Scientist: The target is an immunity 22 family protein from Priestia koreensis: MEKQGVVSIWLGTFASTQLLDEYTFISYDEEDDIKAPFFQDFRIDLLDVDDDFMEKEKIEKPSSSLSELLEGVSYDDIIVPQLNSTHLKRSYNTIILLYNYDYKERLRSVGNVDFIAAVHYK

The starting minibinder is: EEEFEDLREIRRLYRRLRRMRREFERSRGRPRRRERMARFMEDPEGRRYMRRKRYYKRPLKPLLERRRRRLRRRRRRQ

Predicted complex (target, then binder):
Amino acid sequence: MEKQGVVSIWLGTFASTQLLDEYTFISYDEEDDIKAPFFQDFRIDLLDVDDDFMEKEKIEKPSSSLSELLEGVSYDDIIVPQLNSTHLKRSYNTIILLYNYDYKERLRSVGNVDFIAAVHYK
Amino acid sequence: EEEFEDLREIRRLYRRLRRMRREFERSRGRPRRRERMARFMEDPEGRRYMRRKRYYKRPLKPLLERRRRRLRRRRRRQ
Repeated sequence: MEKQGVVSIWLGTFASTQLLDEYTFISYDEEDDIKAPFFQDFRIDLLDVDDDFMEKEKIEKPSSSLSELLEGVSYDDIIVPQLNSTHLKRSYNTIILLYNYDYKERLRSVGNVDFIAAVHYK
Repeated sequence: EEEFEDLREIRRLYRRLRRMRREFERSRGRPRRRERMARFMEDPEGRRYMRRKRYYKRPLKPLLERRRRRLRRRRRRQ
């Protein structure tokens, strides 16, 4: 659901930045359906999100450290300390963040993408 | 027909939103992959852009909800 001051965080594994961009893209097809693979997979209502408030990146070197993965995202000095007790069970090479969105669905993983947490950034 | 008018209006609103984004990016540069949210909140032009975007997104909600209801009804009839 839309929620000011909250950021929802996913981590994943993608072979290329192009594949990440395709996964997170929103296509407004005239003929029928909006195509938005990431949002459809995690049952995210596009009316509740602002895709200008998405931060996403595939990094060269995989990491199992949230502080390494999230370094340089908006408000990382507020976000990262809240995740000190969060343990990652594998390495990831991809981050996806939705600001002003509080992910409340029970579905936490689709393919190689895992929902990690929703935290405050304000 | 009402459904075709709704789809035309949805398309028009999304085209306006895409045009606004392109114009904003042309004047302010391409968005970064990180720091994107912070830049919007700290830049007066970014805040102005966000207010205008909300104006065009507001009429989208009832149109998209009506479209969802129609699609669910068709799937039940199959």

All structures and changes in binding here are predictions, not measurements.

What happens with lysine in place of the binder's Arg34?

Colleague: It ranks about the same, so the starting design remains the baseline. This loop arginine forms a salt bridge with target Glu57 and hydrogen bonds to the target backbone at Leu69 and Glu71. Lysine keeps only the packing against target Gly72 and Val73, suggesting those polar links are dispensable here.

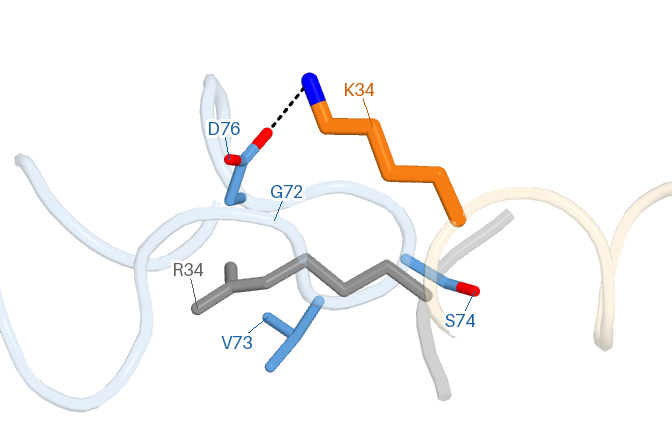
Lysine (orange) in place of Arg34 (gray, overlaid on the new pose), with target Gly72, Val73, Ser74 and Asp76 in blue. Here and below, any dashes link polar atoms that lie close in one sampled model; the text counts only contacts that most of the models share.

Scientist: And valine in place of Met37, in the binder's second helix?

Colleague: That ranks higher and becomes the baseline. Valine still rests against target Phe53 and Tyr99, and its backbone still bonds to target Glu55 and Ser74, while some packing moves from that serine to the glutamate. A compact, less flexible hydrophobic group may fit this aromatic patch better.

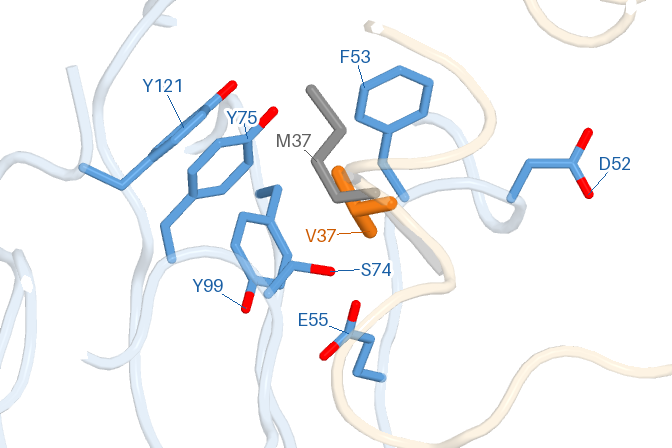
Valine in place of Met37, with target Phe53, Glu55, Ser74 and Tyr99.

Scientist: What about lysine in place of Arg18, in the first helix?

Colleague: Predicted binding is essentially unchanged, so arginine stays. The swap trades a glancing contact with target Tyr28 for an equally faint one with target Asp29.

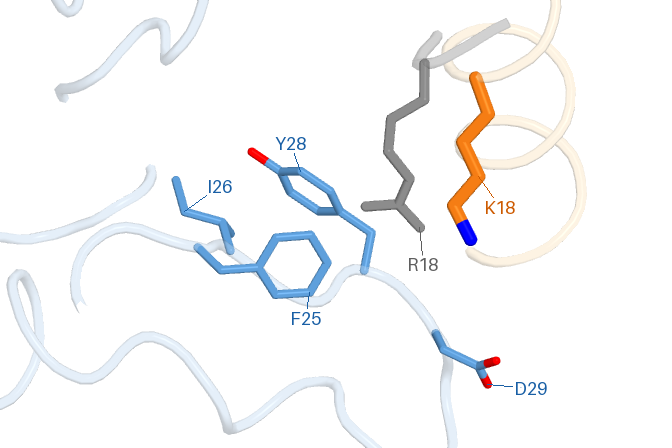
Lysine in place of Arg18, near target Tyr28 and Asp29.

Scientist: How does aspartate in place of Arg36 fare, in the second helix?

Colleague: It is predicted to be advantageous and is carried forward. Arginine pairs with target Asp52 and leans on target Glu55, whereas aspartate only grazes target Glu55 and Ser74. The pose shifts: binder Arg21 loses its salt bridges, but binder Arg11 pairs with target Glu31 and binder Leu17 meets target Tyr28. The benefit may come from that repositioning.

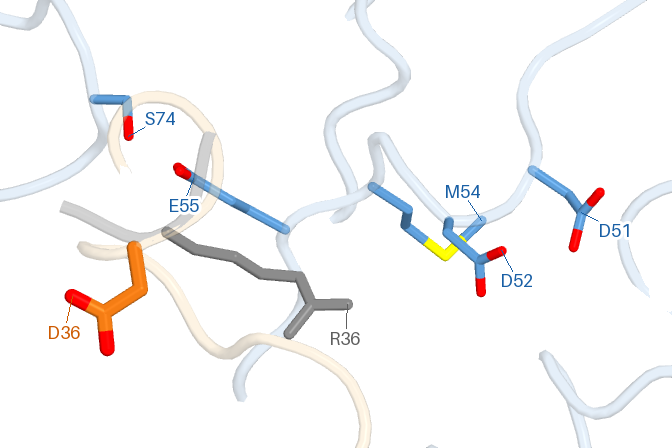
Aspartate in place of Arg36, with target Asp52, Glu55 and Ser74.

Scientist: This round combines isoleucine in place of Tyr14, glutamine in place of Arg21 and glycine in place of Glu35. What comes of it?

Colleague: Predicted binding is stronger, and all three join the baseline. In the first helix, Ile14 keeps tyrosine's contacts with target Tyr28 and Ile34 but exchanges target Glu30 for Asp32 and Asp33. Gln21 preserves arginine's contacts with target Phe25, Ile26 and Tyr28. In the loop, where glutamate hardly engaged, Gly35 makes backbone hydrogen bonds to target Glu55, Gly72 and Ser74. Glycine may let the loop settle closer, though no single swap can take the credit.

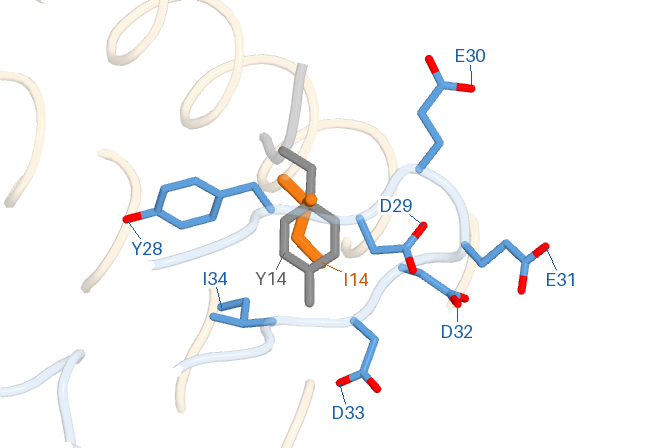
Isoleucine in place of Tyr14, with target Tyr28, Glu30, Asp32, Asp33 and Ile34.

Scientist: What does tyrosine in place of Lys53 do, in the third helix?

Colleague: It ranks far lower and is dropped. Lysine bridges to target Asp51 and Asp52. Tyrosine hydrogen-bonds to target Tyr28 and Asp51, but a neutral ring probably cannot replace a positive charge beside two acids. Binder Leu17 and Gln21 lose contacts too.

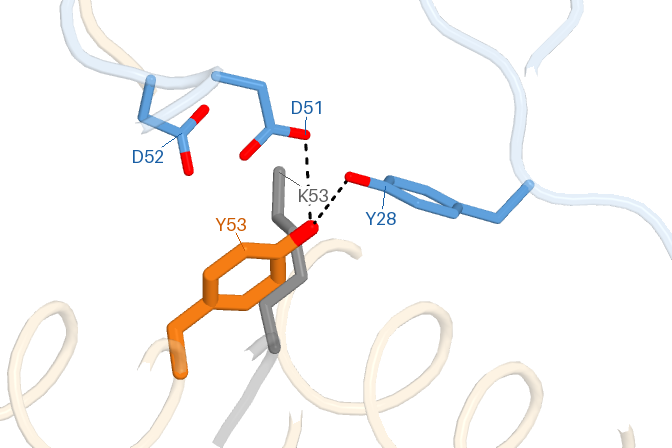
Tyrosine in place of Lys53, with target Tyr28, Asp51 and Asp52.

Scientist: Suppose we combine lysine in place of Arg18, tyrosine in place of Glu25 and arginine in place of Lys61?

Colleague: Predicted binding is weaker, so the baseline stands. In the first helix, Lys18 gives up a hydrogen bond to target Tyr28 and switches its salt bridge from target Glu30 to Asp29, while Tyr25 gains packing against target Phe25. In the third, Arg61 keeps target Asp45 and Leu47 but loses Asp48. The lost polar links may outweigh the gains, but the three effects cannot be separated.

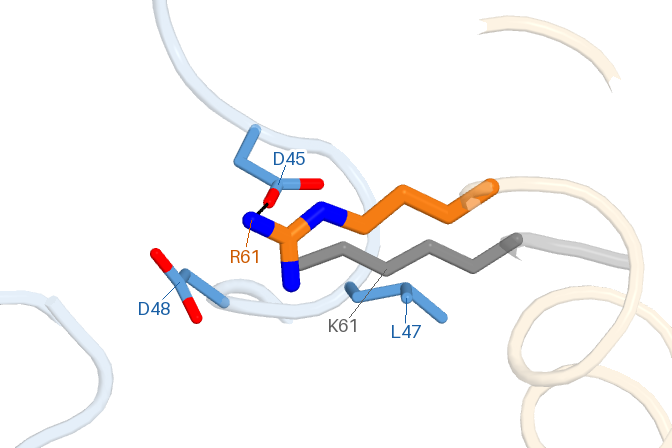
Arginine in place of Lys61, with target Asp45, Leu47 and Asp48.

Scientist: And valine in place of Ile10, lysine in place of Arg32 and glutamate in place of Lys61?

Colleague: That set is predicted to be very damaging and is discarded. The shorter Val10, in the first helix, no longer reaches target Asp32. In the loop, Lys32 lets go of target Asp52. Glu61 still touches target Leu47 but forfeits the salt bridges to target Asp45 and Asp48, which may now repel it. Any of these could contribute.

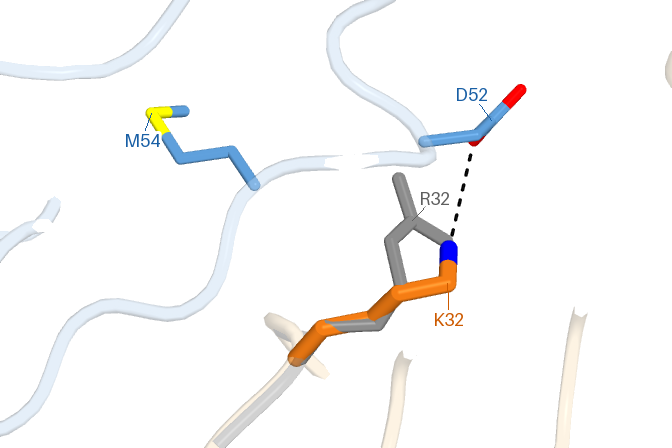
Lysine in place of Arg32, with target Asp52 and Met54.

Scientist: What about lysine in place of Arg32 alone?

Colleague: It ranks lower, though less severely, and is not kept. The backbone bond to target Lys56 survives, but arginine's salt bridge, hydrogen bond and packing with target Asp52 disappear. Farther away, binder Leu17 loses target Tyr28, and binder Gln21 loses target Phe25 and Ile26.

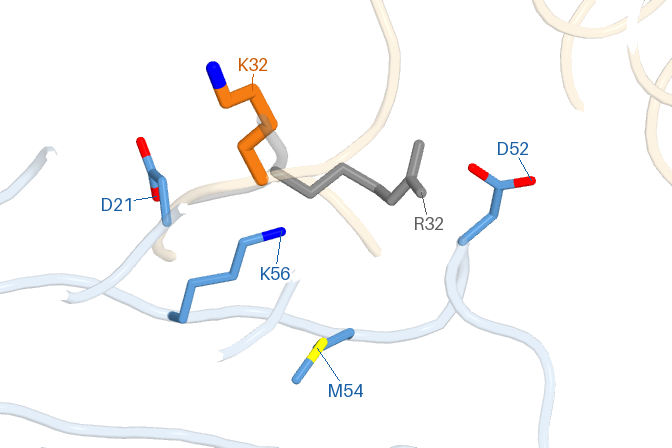
Lysine in place of Arg32, with target Asp21, Asp52, Met54 and Lys56.

Scientist: And proline in place of Arg32?

Colleague: It is predicted to be tolerated, with no gain, so arginine stays. Proline also loses target Asp52 and keeps the backbone bond, but it nestles against target Met54 and Lys56. That packing, or a stiffer loop, may compensate in a way lysine cannot.

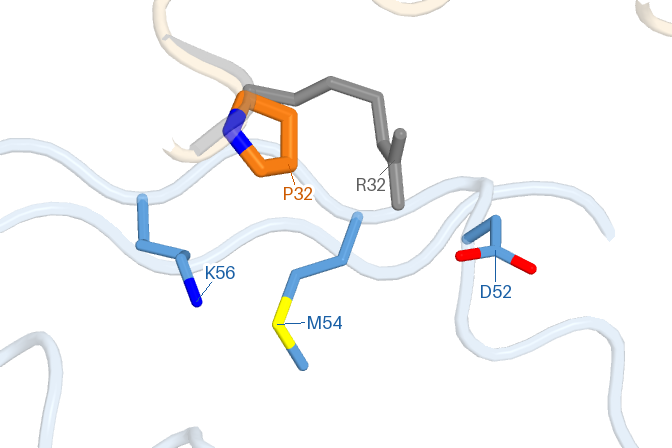
Proline in place of Arg32, with target Asp52, Met54 and Lys56.

Scientist: What follows from alanine in place of Met50, in the third helix?

Colleague: The design ranks higher and becomes the baseline. Methionine lies against target Asp50 and Phe53, while alanine touches only the phenylalanine. Binder Arg11 also regains a salt bridge to target Glu31. Removing a long, greasy side chain from beside an acid may relieve crowding or leave the charge better hydrated.

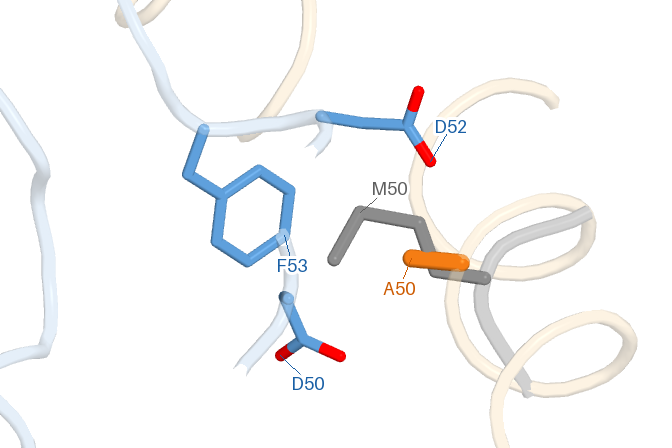
Alanine in place of Met50, with target Asp50, Asp52 and Phe53.

Scientist: On this baseline, how does lysine in place of Arg18 do?

Colleague: It ranks about level and is not adopted. Lysine loses the hydrogen bond to target Tyr28 and pairs with target Asp29, but binder Arg22 loses its own bridge to that acid, so the changes may cancel.

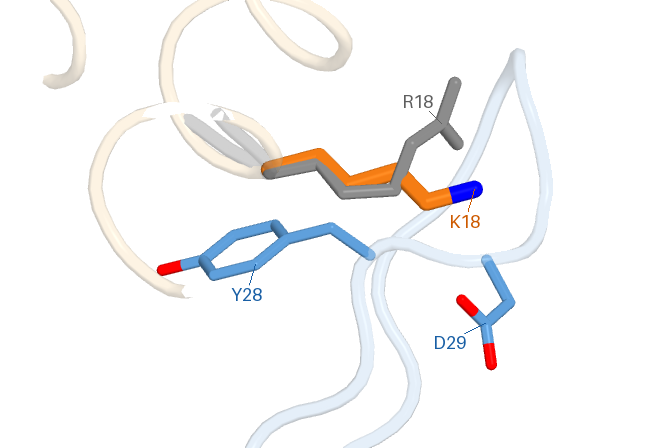
Lysine in place of Arg18, beside target Tyr28 and Asp29.

Scientist: What about methionine in place of Arg47, in the third helix?

Colleague: Predicted binding hardly moves, and the baseline holds. Arginine has no stable partner, whereas methionine reaches target Phe53. However, binder Ala50 loses that same ring and binder Met41 loses target Tyr99, so packing seems merely redistributed.

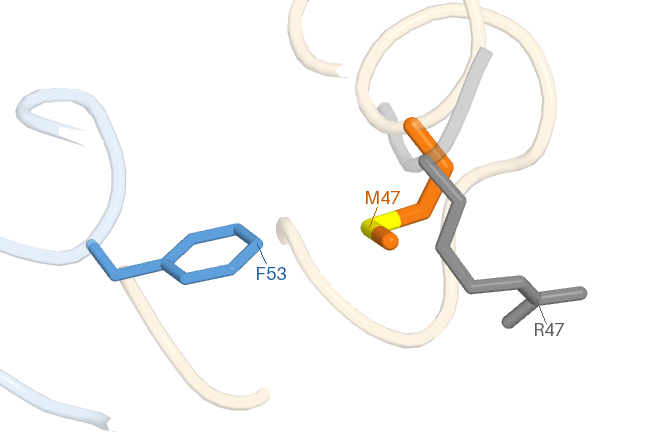
Methionine in place of Arg47, with target Phe53.

Scientist: And tyrosine in place of Arg67, farther along that helix?

Colleague: The swap is predicted to be neutral and is left out. A salt bridge to target Asp32 becomes a hydrogen bond plus packing with the same residue, apparently an even trade.

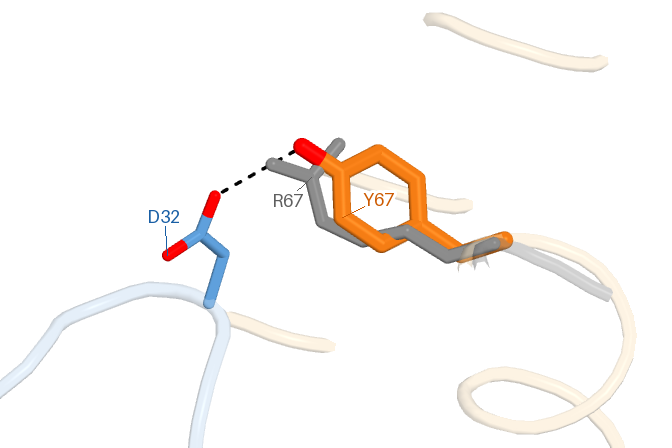
Tyrosine in place of Arg67, with target Asp32.

Scientist: How about isoleucine in place of Arg16, in the first helix?

Colleague: The ranking is much the same, so arginine remains. Neither side chain makes lasting contact with the target.

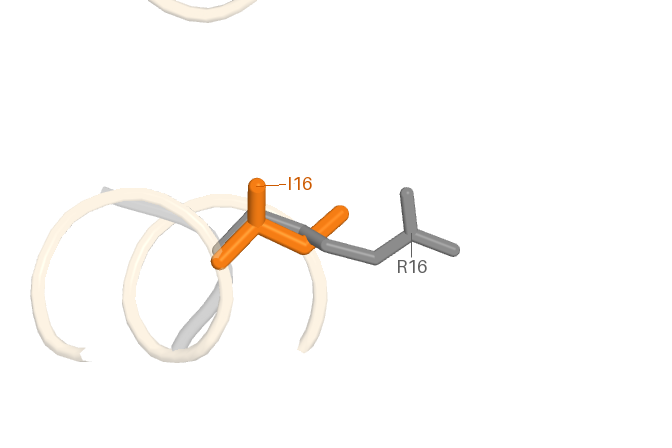
Isoleucine in place of Arg16, with no target residue close enough to draw.

Scientist: What happens with arginine in place of Ile14?

Colleague: That is predicted to be damaging, and isoleucine stays. Arginine reaches target Glu30, Asp32 and Asp33 but abandons target Tyr28 and Ile34, and binder Ile10 and Arg11 lose contacts. Although this target loop is acidic, the position seems to need the hydrophobic packing that both tyrosine and isoleucine supply.

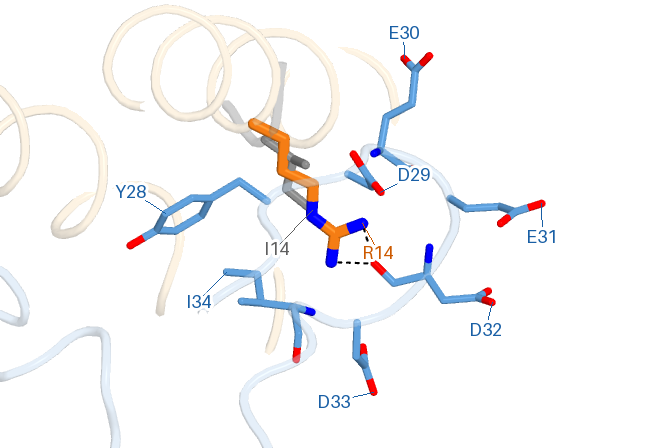
Arginine in place of Ile14, with target Tyr28, Glu30, Asp32, Asp33 and Ile34.

Scientist: And alanine in place of Arg8?

Colleague: It ranks alongside the baseline, which is retained. This first-helix position has no consistent target contact with either residue.

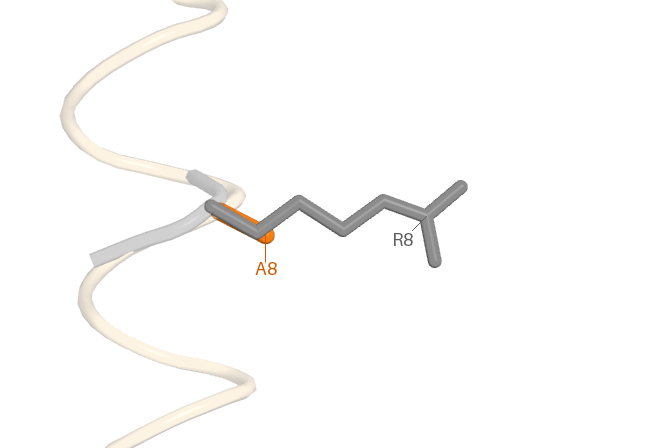
Alanine in place of Arg8, with no target residue near enough to show.

Scientist: What does arginine in place of Glu42 do, in the second helix?

Colleague: The charge reversal is predicted to be tolerated, but brings no gain and is not kept. Glutamate only brushes target Tyr75, and arginine finds no regular partner.

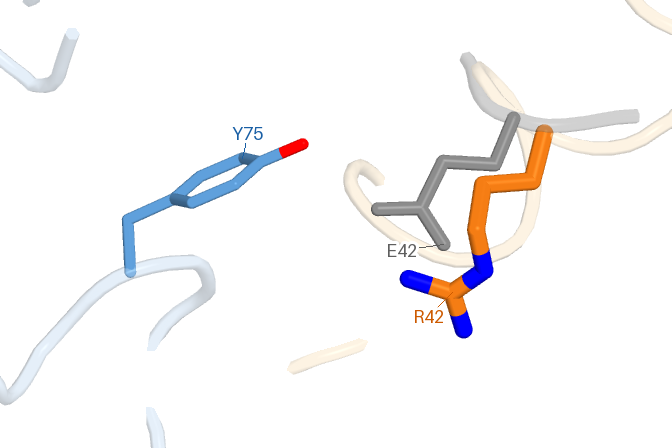
Arginine in place of Glu42, with target Tyr75.

Scientist: How does a round with tyrosine in place of Leu17 turn out?

Colleague: Predicted binding is much weaker, so leucine stays. Both residues pack against target Tyr28 from the first helix, and tyrosine adds hydrogen bonds to it and to target Asp51. Yet binder Arg11, Ile14 and Gln21 lose packing with target Glu31, Asp33 and Phe25, respectively. The larger ring may unseat the helix, costing more than its new bonds return.

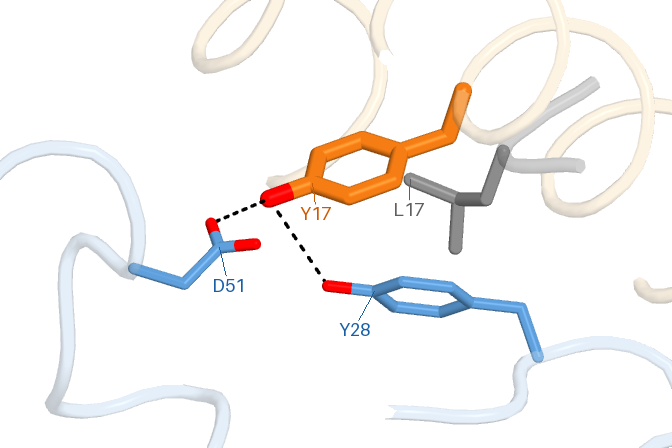
Tyrosine in place of Leu17, with target Tyr28 and Asp51.

Scientist: Which design is best overall?

Colleague: The one carrying Ile14, Gln21, Gly35, Asp36, Val37 and Ala50. It ranks far higher than the start, with a confidently predicted interface: EEEFEDLREIRRLIRRLRRMQREFERSRGRPRRRGDVARFMEDPEGRRYARRKRYYKRPLKPLLERRRRRLRRRRRRQ

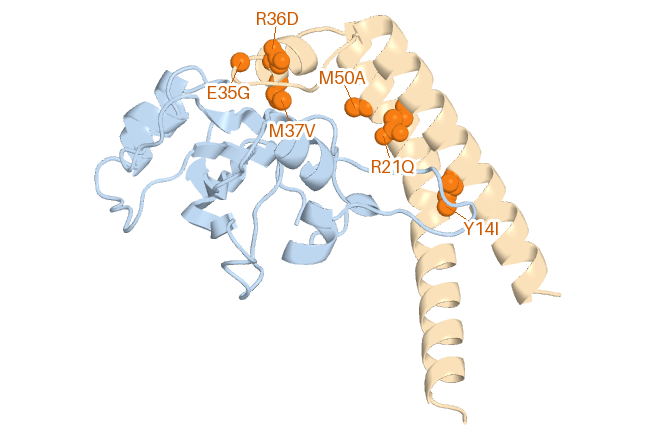
The final complex, with the target pale blue, the binder pale orange and the side chains that differ from the start as orange spheres.

Scientist: So what does this target want from a binder?

Colleague: The predictions favor modestly sized hydrophobic side chains against its aromatic residues: binder Ile14 and Leu17 on target Tyr28, and binder Val37 and Ala50 on target Phe53, alongside binder Phe40 and Met41. They also favor a close backbone approach from binder Gly35 through Ala38, a stretch that hydrogen-bonds to target Glu55 and Ser74, with aspartate preferred to arginine at position 36.

Around that packing, the favored design sets positive charges against the target's acids: binder Lys53 at target Asp51 and Asp52, and binder Lys61 at target Asp45 and Asp48, though the evidence for Lys61 comes only from combined swaps. Binder position 32 accepts arginine or proline better than lysine.

The predictions argue against tyrosine at binder positions 17 and 53, and against arginine at 14. Even on this acidic surface, an extra charge or hydrogen bond seems not to pay when it disturbs the packing around target Tyr28.